Scientist: A loop phenylalanine, recurring in a repeated motif, marks this site on the DUF7478 domain-containing protein from Chondromyces crocatus.

The target is: MCYSTCTTATDCVEANAPPLFDADNFACNQGRCENLGCKTTAECTATFGSQNFVCAQVPGSSYRACYETCTTAADCVEANAPPLFDADNFACNQGRCENLGCKTTAECTATFGSQNFVCEQVSGETYRACYQTCKAAADCVAPNAPSLFDADNYACDQGRCVETGCNTTAECTSTLKVQNVVCE

The starting 64-residue minibinder is: QTLKEMVESSDEKIRRRAFKFLYELVISKGGSEESFKMLKEFLEAIKKSKKDRIKAYKKLAKFI

Predicted starting complex, target first:
Amino acid sequence: MCYSTCTTATDCVEANAPPLFDADNFACNQGRCENLGCKTTAECTATFGSQNFVCAQVPGSSYRACYETCTTAADCVEANAPPLFDADNFACNQGRCENLGCKTTAECTATFGSQNFVCEQVSGETYRACYQTCKAAADCVAPNAPSLFDADNYACDQGRCVETGCNTTAECTSTLKVQNVVCE
Amino acid sequence: QTLKEMVESSDEKIRRRAFKFLYELVISKGGSEESFKMLKEFLEAIKKSKKDRIKAYKKLAKFI
């Protein structure tokens, strides 16, 4: 993974960063930037434009995310949403929308406009994701892809494209066009 | 409608809905520092040209 390097959390952001991505949303841990997520519900409502949102900890993680509020799963759906984001793709858990992921491959292909997707469970998770399909890692990348996104940064795992992350810091610096980053 | 069509929309409200959906996809996959950086770049691109929005979307799509 490409990590930004730091001495303090202010090194993790640019001047005038948006509220959800400013210095108090990061920690500098052992010289690396760590995104902590939202600090307050106000950051969420400002970022999403007066939507009913709360800042809450992701279960099993120290990361905090913006969750839309609900009474039922239907409250999580917007008019003309892509098929991946209708009422049966959400649960309303303790007043917040929880994204369950795709139910069918058709939701993936309709949402992304491509037949080269499959709906599969994320390994070790209950969440279901849309995966691009492949026969080899080269199928996962565009011709002349940047070094961070070329074939050696993907695996074709049981017919599914899986990102494997960076192999070298040079992939991070050249593709992201920044010098204060390392591959770990 | 597709996420790319929403990103291309001339209506800023539709583009902000696309950001919401992209945010949900990143968070649901556990999010990486790279994916959070690309989310930030897409959020900053919402008011920019269609070309700039598509560039930010394509980078982010690598992580969703």
């Amino acid at each position: 993974m490409c990590y930004s390097t730091c001495t303090t959390a202010t090194d993790c952001v640019e001047a005038n960063a948006p509220p959800l991505f400013d210095a108090d949303n990061f920690a500098c841990n052992q010289g690396r930037c760590e995104n902590l997520g939202c600090k307050t519900t106000a950051e969420c409502t400002a970022t999403f434009g007066s939507q009913n949102f709360v800042c809450a900890q992701v279960p099993g993680s120290s990361y905090r995310a913006c969750y839309e509020t609900c009474t039922t799963a239907a409250d999580c759906v917007e008019a003309n949403a892509p098929p991946l984001f209708d009422a049966d793709n959400f649960a309303c858990n303790q007043g917040r929308c929880e994204n369950l992921g795709c139910k069918t491959t058709a939701e993936c292909t309709a949402t992304f406009g491509s037949q080269n997707f499959v709906c599969e469970q994320v390994s070790g998770e209950t969440y279901r994701a849309c995966y691009q399909t492949c026969k080899a890692a080269a199928d996962c990348v565009a011709p002349n892809a940047p070094s961070l996104f070329d074939a050696d940064n993907y695996a074709c795992d049981q017919g599914r494209c899986v990102e494997t992350g960076c192999n070298t810091t040079a992939e991070c610096t050249s593709t992201l066009k920044v010098q204060n980053v390392v591959c770990e | 409608q597709t996420l790319k069509e929403m990103v291309e929309s001339s209506d800023e409200k539709i583009r902000r809905r696309a950001f919401k959906f992209l945010y949900e996809l990143v968070i649901s996959k556990g999010g990486s520092e790279e994916s959070f950086k690309m989310l930030k770049e897409f959020l900053e691109a919402i008011k920019k040209s269609k070309k700039d929005r598509i560039k930010a979307y394509k980078k982010l799509a690598k992580f969703i």

Colleague: Every structure and binding outcome here comes from computer prediction, not measurement. Each candidate carries changes to the incumbent, the best binder so far, and is compared with it.

Scientist: What do L3Q in helix 1 and I64R at the tail do?

Colleague: Computed binding goes down sharply. Binder Leu3 rests against target Thr111 and Phe112, while Ile64 only grazes Phe112. No reliable pose emerges, so the cost of putting polar groups beside that ring is an inference.

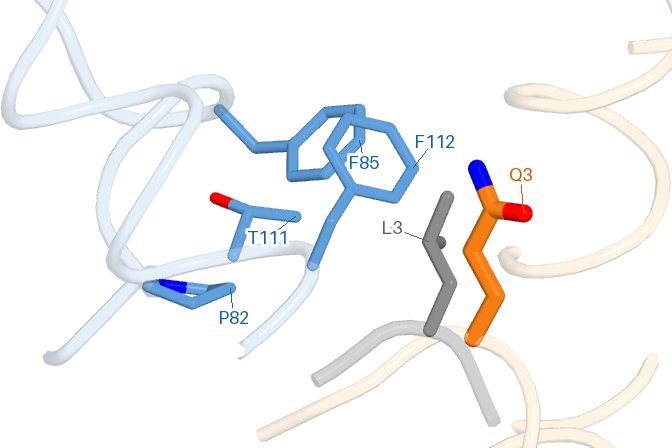
L3Q is shown with the old side chain gray, the new one orange, and target Pro82, Phe85, Thr111 and Phe112 blue. Throughout, dashed lines are the polar contacts of just the one model drawn; the discussion ignores those that don't recur across predictions.

Scientist: And R17M in helix 2 with E34Y in helix 3?

Colleague: That is a far poorer predicted binder, with no dependable placement. Methionine cannot keep binder Arg17's salt bridge to target Glu78, and tyrosine may crowd target Met1 and Cys2. Either could be responsible.

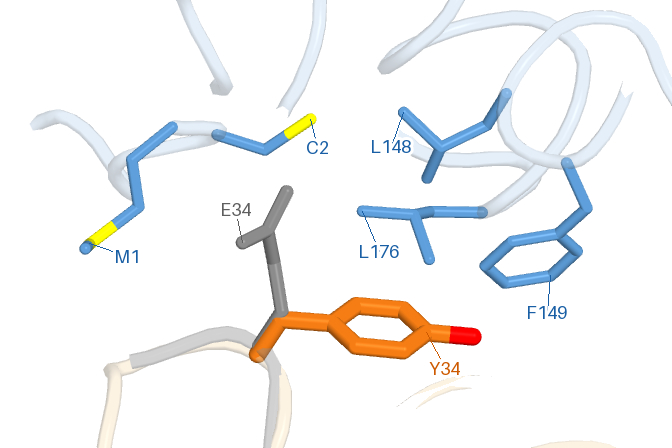
E34Y is overlaid on the earlier pose near target Met1, Cys2 and Leu148.

Scientist: What about E33L and K40W, both in helix 3?

Colleague: They are expected to reduce affinity greatly. Binder Glu33 hydrogen-bonds to the backbone of target Asn35, and binder Lys40 lies against target Phe21. Lost polarity or added bulk might hurt, but the new pose is uncertain.

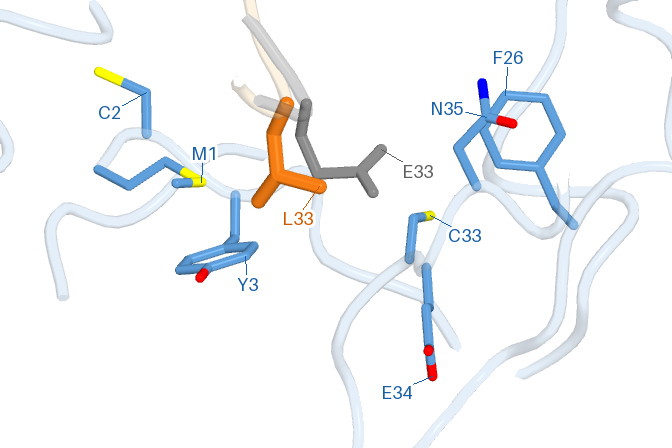
E33L is overlaid on the earlier pose near target Met1, Tyr3 and Asn35.

Scientist: Suppose that helix takes E33R and E44I.

Colleague: Computed binding again falls steeply, without a trustworthy pose. Binder Glu44 hardly reaches target Pro18, whereas Glu33 has close partners, so I suspect the long, positive arginine, though it is not tested alone.

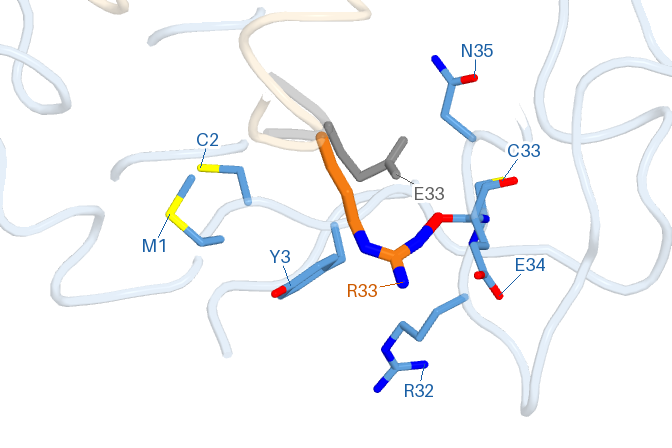
E33R appears beside target Met1, Tyr3, Glu34 and Asn35.

Scientist: And F36W by itself?

Colleague: It is expected to be a much weaker binder. Binder Phe36, in helix 3, sits against target Asn35 and Tyr63. The larger indole may not fit in this setting, though no reliable structure confirms that.

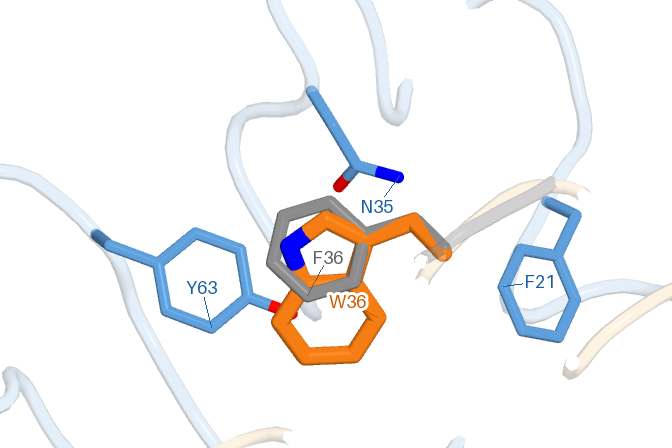
F36W is overlaid on the earlier pose near target Phe21, Asn35 and Tyr63.

Scientist: How about F21Y, K29R, G31V and F36W together?

Colleague: Computed binding goes up, and this becomes the incumbent. In helix 2, binder Tyr21 keeps target Pro82 and Phe85, and Arg29 reaches target Ala129. The binder's loop Val31 covers target Tyr63, while Trp36 leaves that ring for target Leu20 and Phe21. Perhaps tryptophan suits this hydrophobic patch once its neighbours change, but no single change can take the credit.

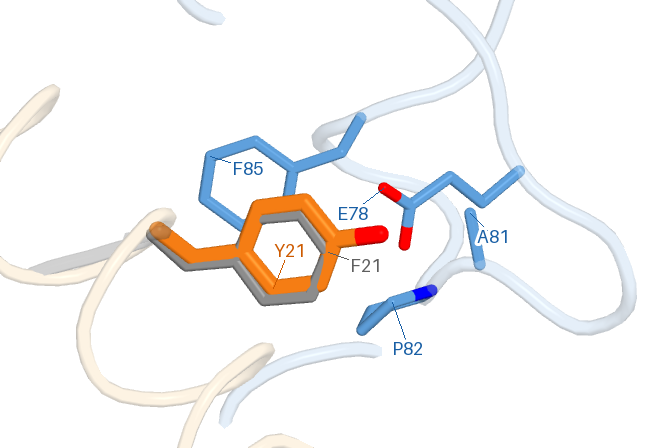
F21Y is shown with target Glu78, Ala81, Pro82 and Phe85.

Scientist: What follows from R17E, L25I, E34L and L43V?

Colleague: They are predicted to diminish binding, and the pose shifts. Binder position 17 loses its salt bridge to target Glu78, plausibly through repulsion. Positions 25 and 43 leave target Phe85 and Phe21 respectively, and binder Leu34 lands on target Leu20 and Phe48.

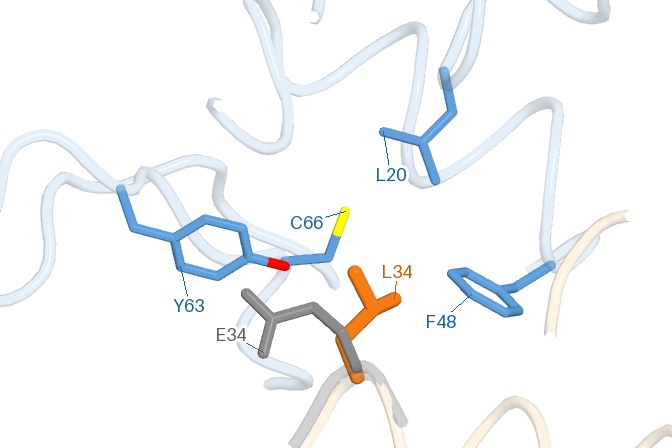
E34L is shown near target Leu20 and Phe48, with the old binder overlaid on the new pose.

Scientist: And E33D alone?

Colleague: It makes a better predicted binder and is kept. Binder Glu33 touches target Cys2 and hydrogen-bonds to Ser4; aspartate bonds to that serine's backbone instead. The shorter side chain probably places the same charge more comfortably, with less flexibility to lose.

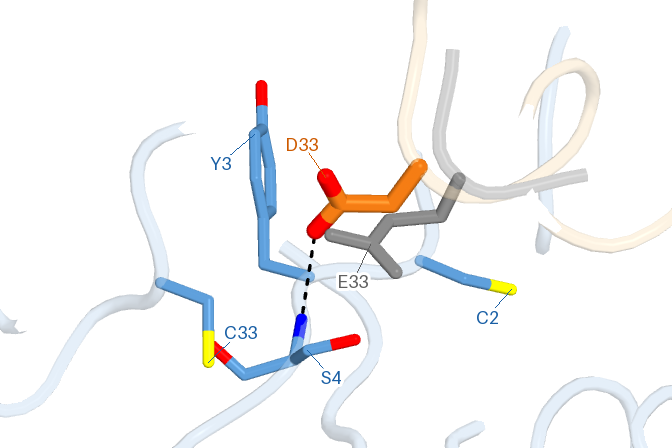
E33D appears beside target Cys2, Tyr3 and Ser4.

Scientist: What of Y21V, R29I, D33F and L39I?

Colleague: Computed binding drops greatly, leaving no credible pose. The changes remove the binder's ring against target Pro82 and Phe85 and its carboxylate near target Ser4. They also put beta-branched residues into helices, which may destabilize them.

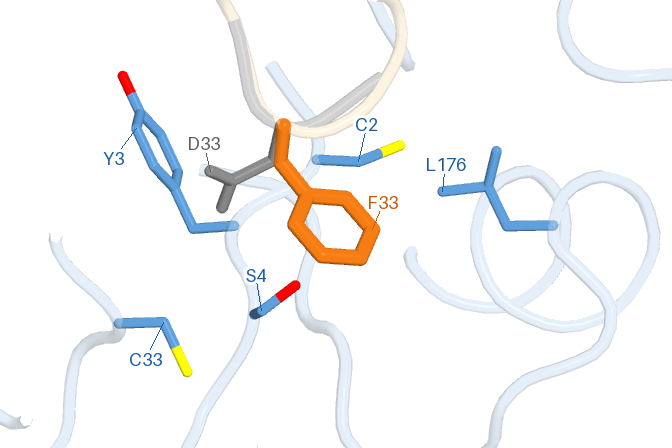
D33F is overlaid on the earlier pose near target Cys2, Ser4 and Leu176.

Scientist: How do K20R and E44D fare?

Colleague: Predicted binding is about level, so the incumbent stays. In helix 2, arginine keeps binder Lys20's contacts with target Phe48 and Glu68 but loses Phe53 and Glu78; new contacts elsewhere may compensate. Binder Asp44 still puts a negative charge near target Glu14.

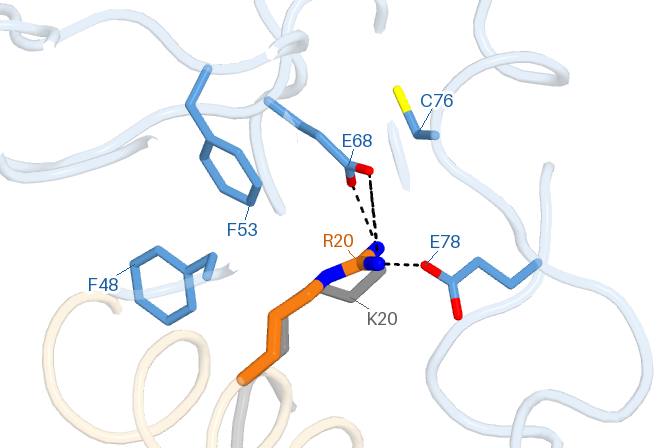
K20R is shown among target Phe48, Phe53, Glu68 and Glu78.

Scientist: Take Q1M, R17K, Y21F and W36F.

Colleague: That candidate is expected to be a weaker binder. Binder Gln1's hydrogen bond to the backbone of target Asn80 disappears, which may matter. Lysine preserves the bridge to target Glu78, and both phenylalanines keep their predecessors' partners, so the contacts explain little else.

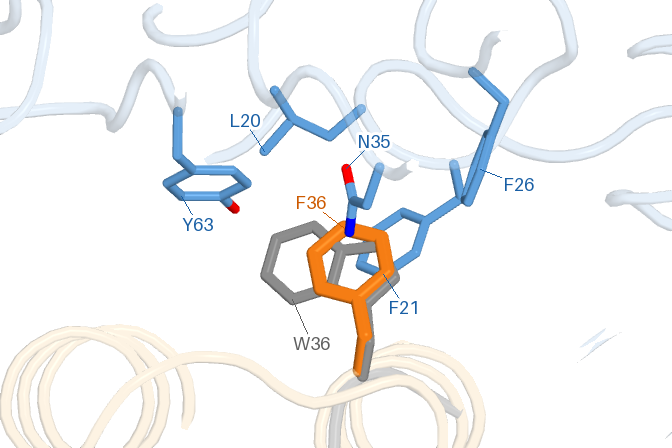
W36F appears with target Leu20, Phe21, Phe26 and Asn35.

Scientist: And Q1M, T2S, K37D and K40E?

Colleague: Computed binding goes down. The bond to target Asn80 is lost again, and serine loosens the contact with target Thr111. In helix 3, binder position 37 trades target Ser4 and Leu176 for the backbone of Lys177, while position 40 loses its salt bridge to target Glu14. That acidic neighbour probably favors lysine.

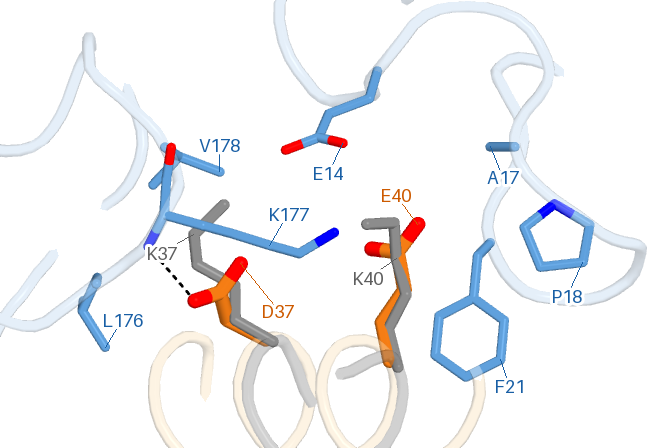
K40E and K37D are shown with target Glu14, Phe21, Leu176 and Lys177.

Scientist: What about E24I in helix 2 and A61R in helix 4?

Colleague: They are predicted to boost binding, and both carry forward. Binder Glu24 only brushes target Asn99, but isoleucine nestles against it and Phe85. Binder Arg61 reaches target Phe112 and Phe117, where alanine has no steady contact. Both plausibly cover aromatic surface, though their shares are unknown.

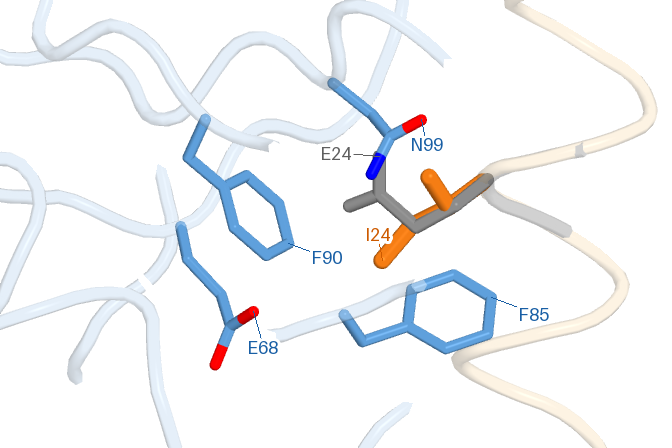
E24I is shown near target Phe85, Phe90 and Asn99.

Scientist: Do T2S and S28L make a difference?

Colleague: Computed binding is essentially unchanged, and neither is kept. Binder Leu28 stays on target Tyr127 and adds a hydrogen bond through its backbone. That may offset the looser hold of binder Ser2 on target Thr111 and lost bonds to target Asn80 and Ser4.

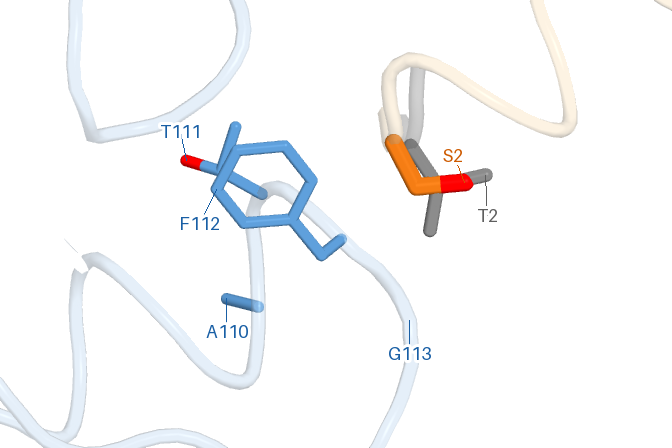
T2S appears beside target Ala110, Thr111 and Phe112.

Scientist: And L3W, L25Y, I27V and M38Q?

Colleague: The result is a far poorer predicted binder. Binder Trp3 loses target Pro82, Gln38 withdraws from target Leu176, and bonds to target Asn80 and Ser4 vanish. Yet binder Tyr25 and Val27 add or tighten contacts, so the size of the drop is not well explained.

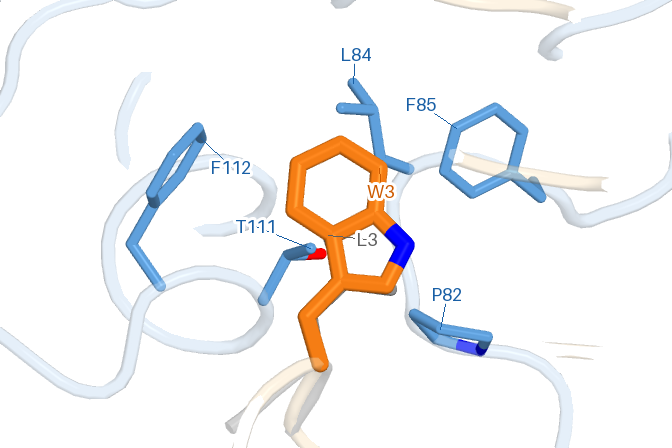
L3W is shown among target Pro82, Phe85, Thr111 and Phe112.

Scientist: What happens with Q1E and E34N?

Colleague: They are expected to reduce affinity. Binder position 1 loses its bond to the backbone of target Asn80, and position 34 its bond to that of target Cys2. Removing a negative charge near target Glu163 apparently fails to compensate.

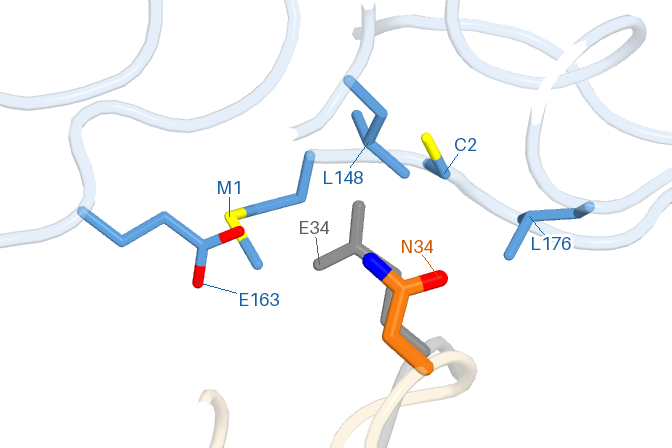
E34N appears with target Met1, Cys2 and Glu163.

Scientist: And R17K, R29K, D33Y and W36R?

Colleague: Computed binding goes far down. Binder Lys17 keeps the salt bridge, but Lys29 slips from target Tyr127 and Ala129, and binder Tyr33 exchanges the hydrogen bond to target Ser4 for packing. Binder Arg36 loses target Leu20 and brings charge to a hydrophobic patch, a plausible further cost.

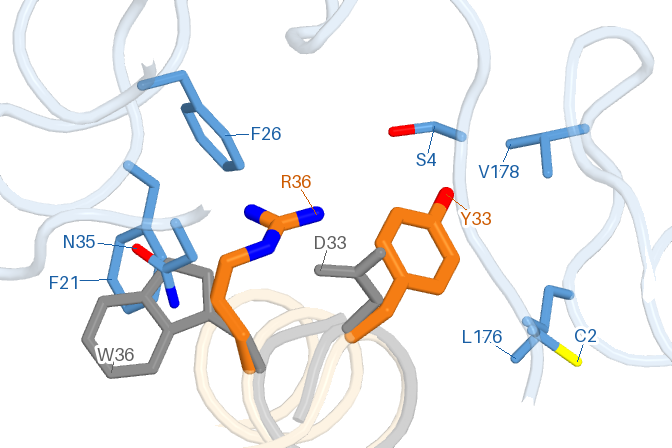
W36R and D33Y are shown with target Ser4, Phe21, Phe26 and Asn35.

Scientist: Which design comes out best?

Colleague: The one carrying F21Y, E24I, K29R, G31V, E33D, F36W and A61R. It is a far better predicted binder than the start, with a confidently modelled interface.

Its sequence is: QTLKEMVESSDEKIRRRAFKYLYILVISRGVSDESWKMLKEFLEAIKKSKKDRIKAYKKLRKFI

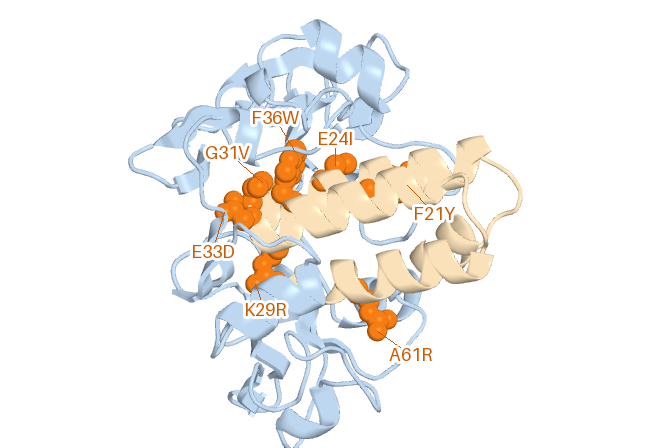
The whole complex shows the target pale blue and the binder pale orange, with side chains that differ from the start as orange spheres.

Scientist: So what does this target want from a binder?

Colleague: The predictions favor covering its hydrophobic loops. Binder Leu3, Tyr21, Ile24 and Leu25 gather around target Phe85, while binder Trp36, Leu39 and Leu43 cover target Phe21. Binder Val31 meets target Tyr63, and long arginines at 29 and 61 reach target Tyr127 and Phe112. The unchanged binder rings Phe19 and Tyr23 lie on target Phe48, and binder Phe63 on target Phe149.

They also favor positive side chains at binder positions 17, 20 and 40, facing target Glu78, Glu68 and Glu14, and hydrogen bonds to the target's backbone from binder Gln1, Asp33 and Glu34. The short acid at 33 is the only gain isolated by a single change.

They disfavor candidates that reverse those charges, put bulky residues at 33, put polar ones into hydrophobic contacts, or introduce Trp36 alone. Most of that evidence comes from combined changes, so each preference may depend on its neighbours.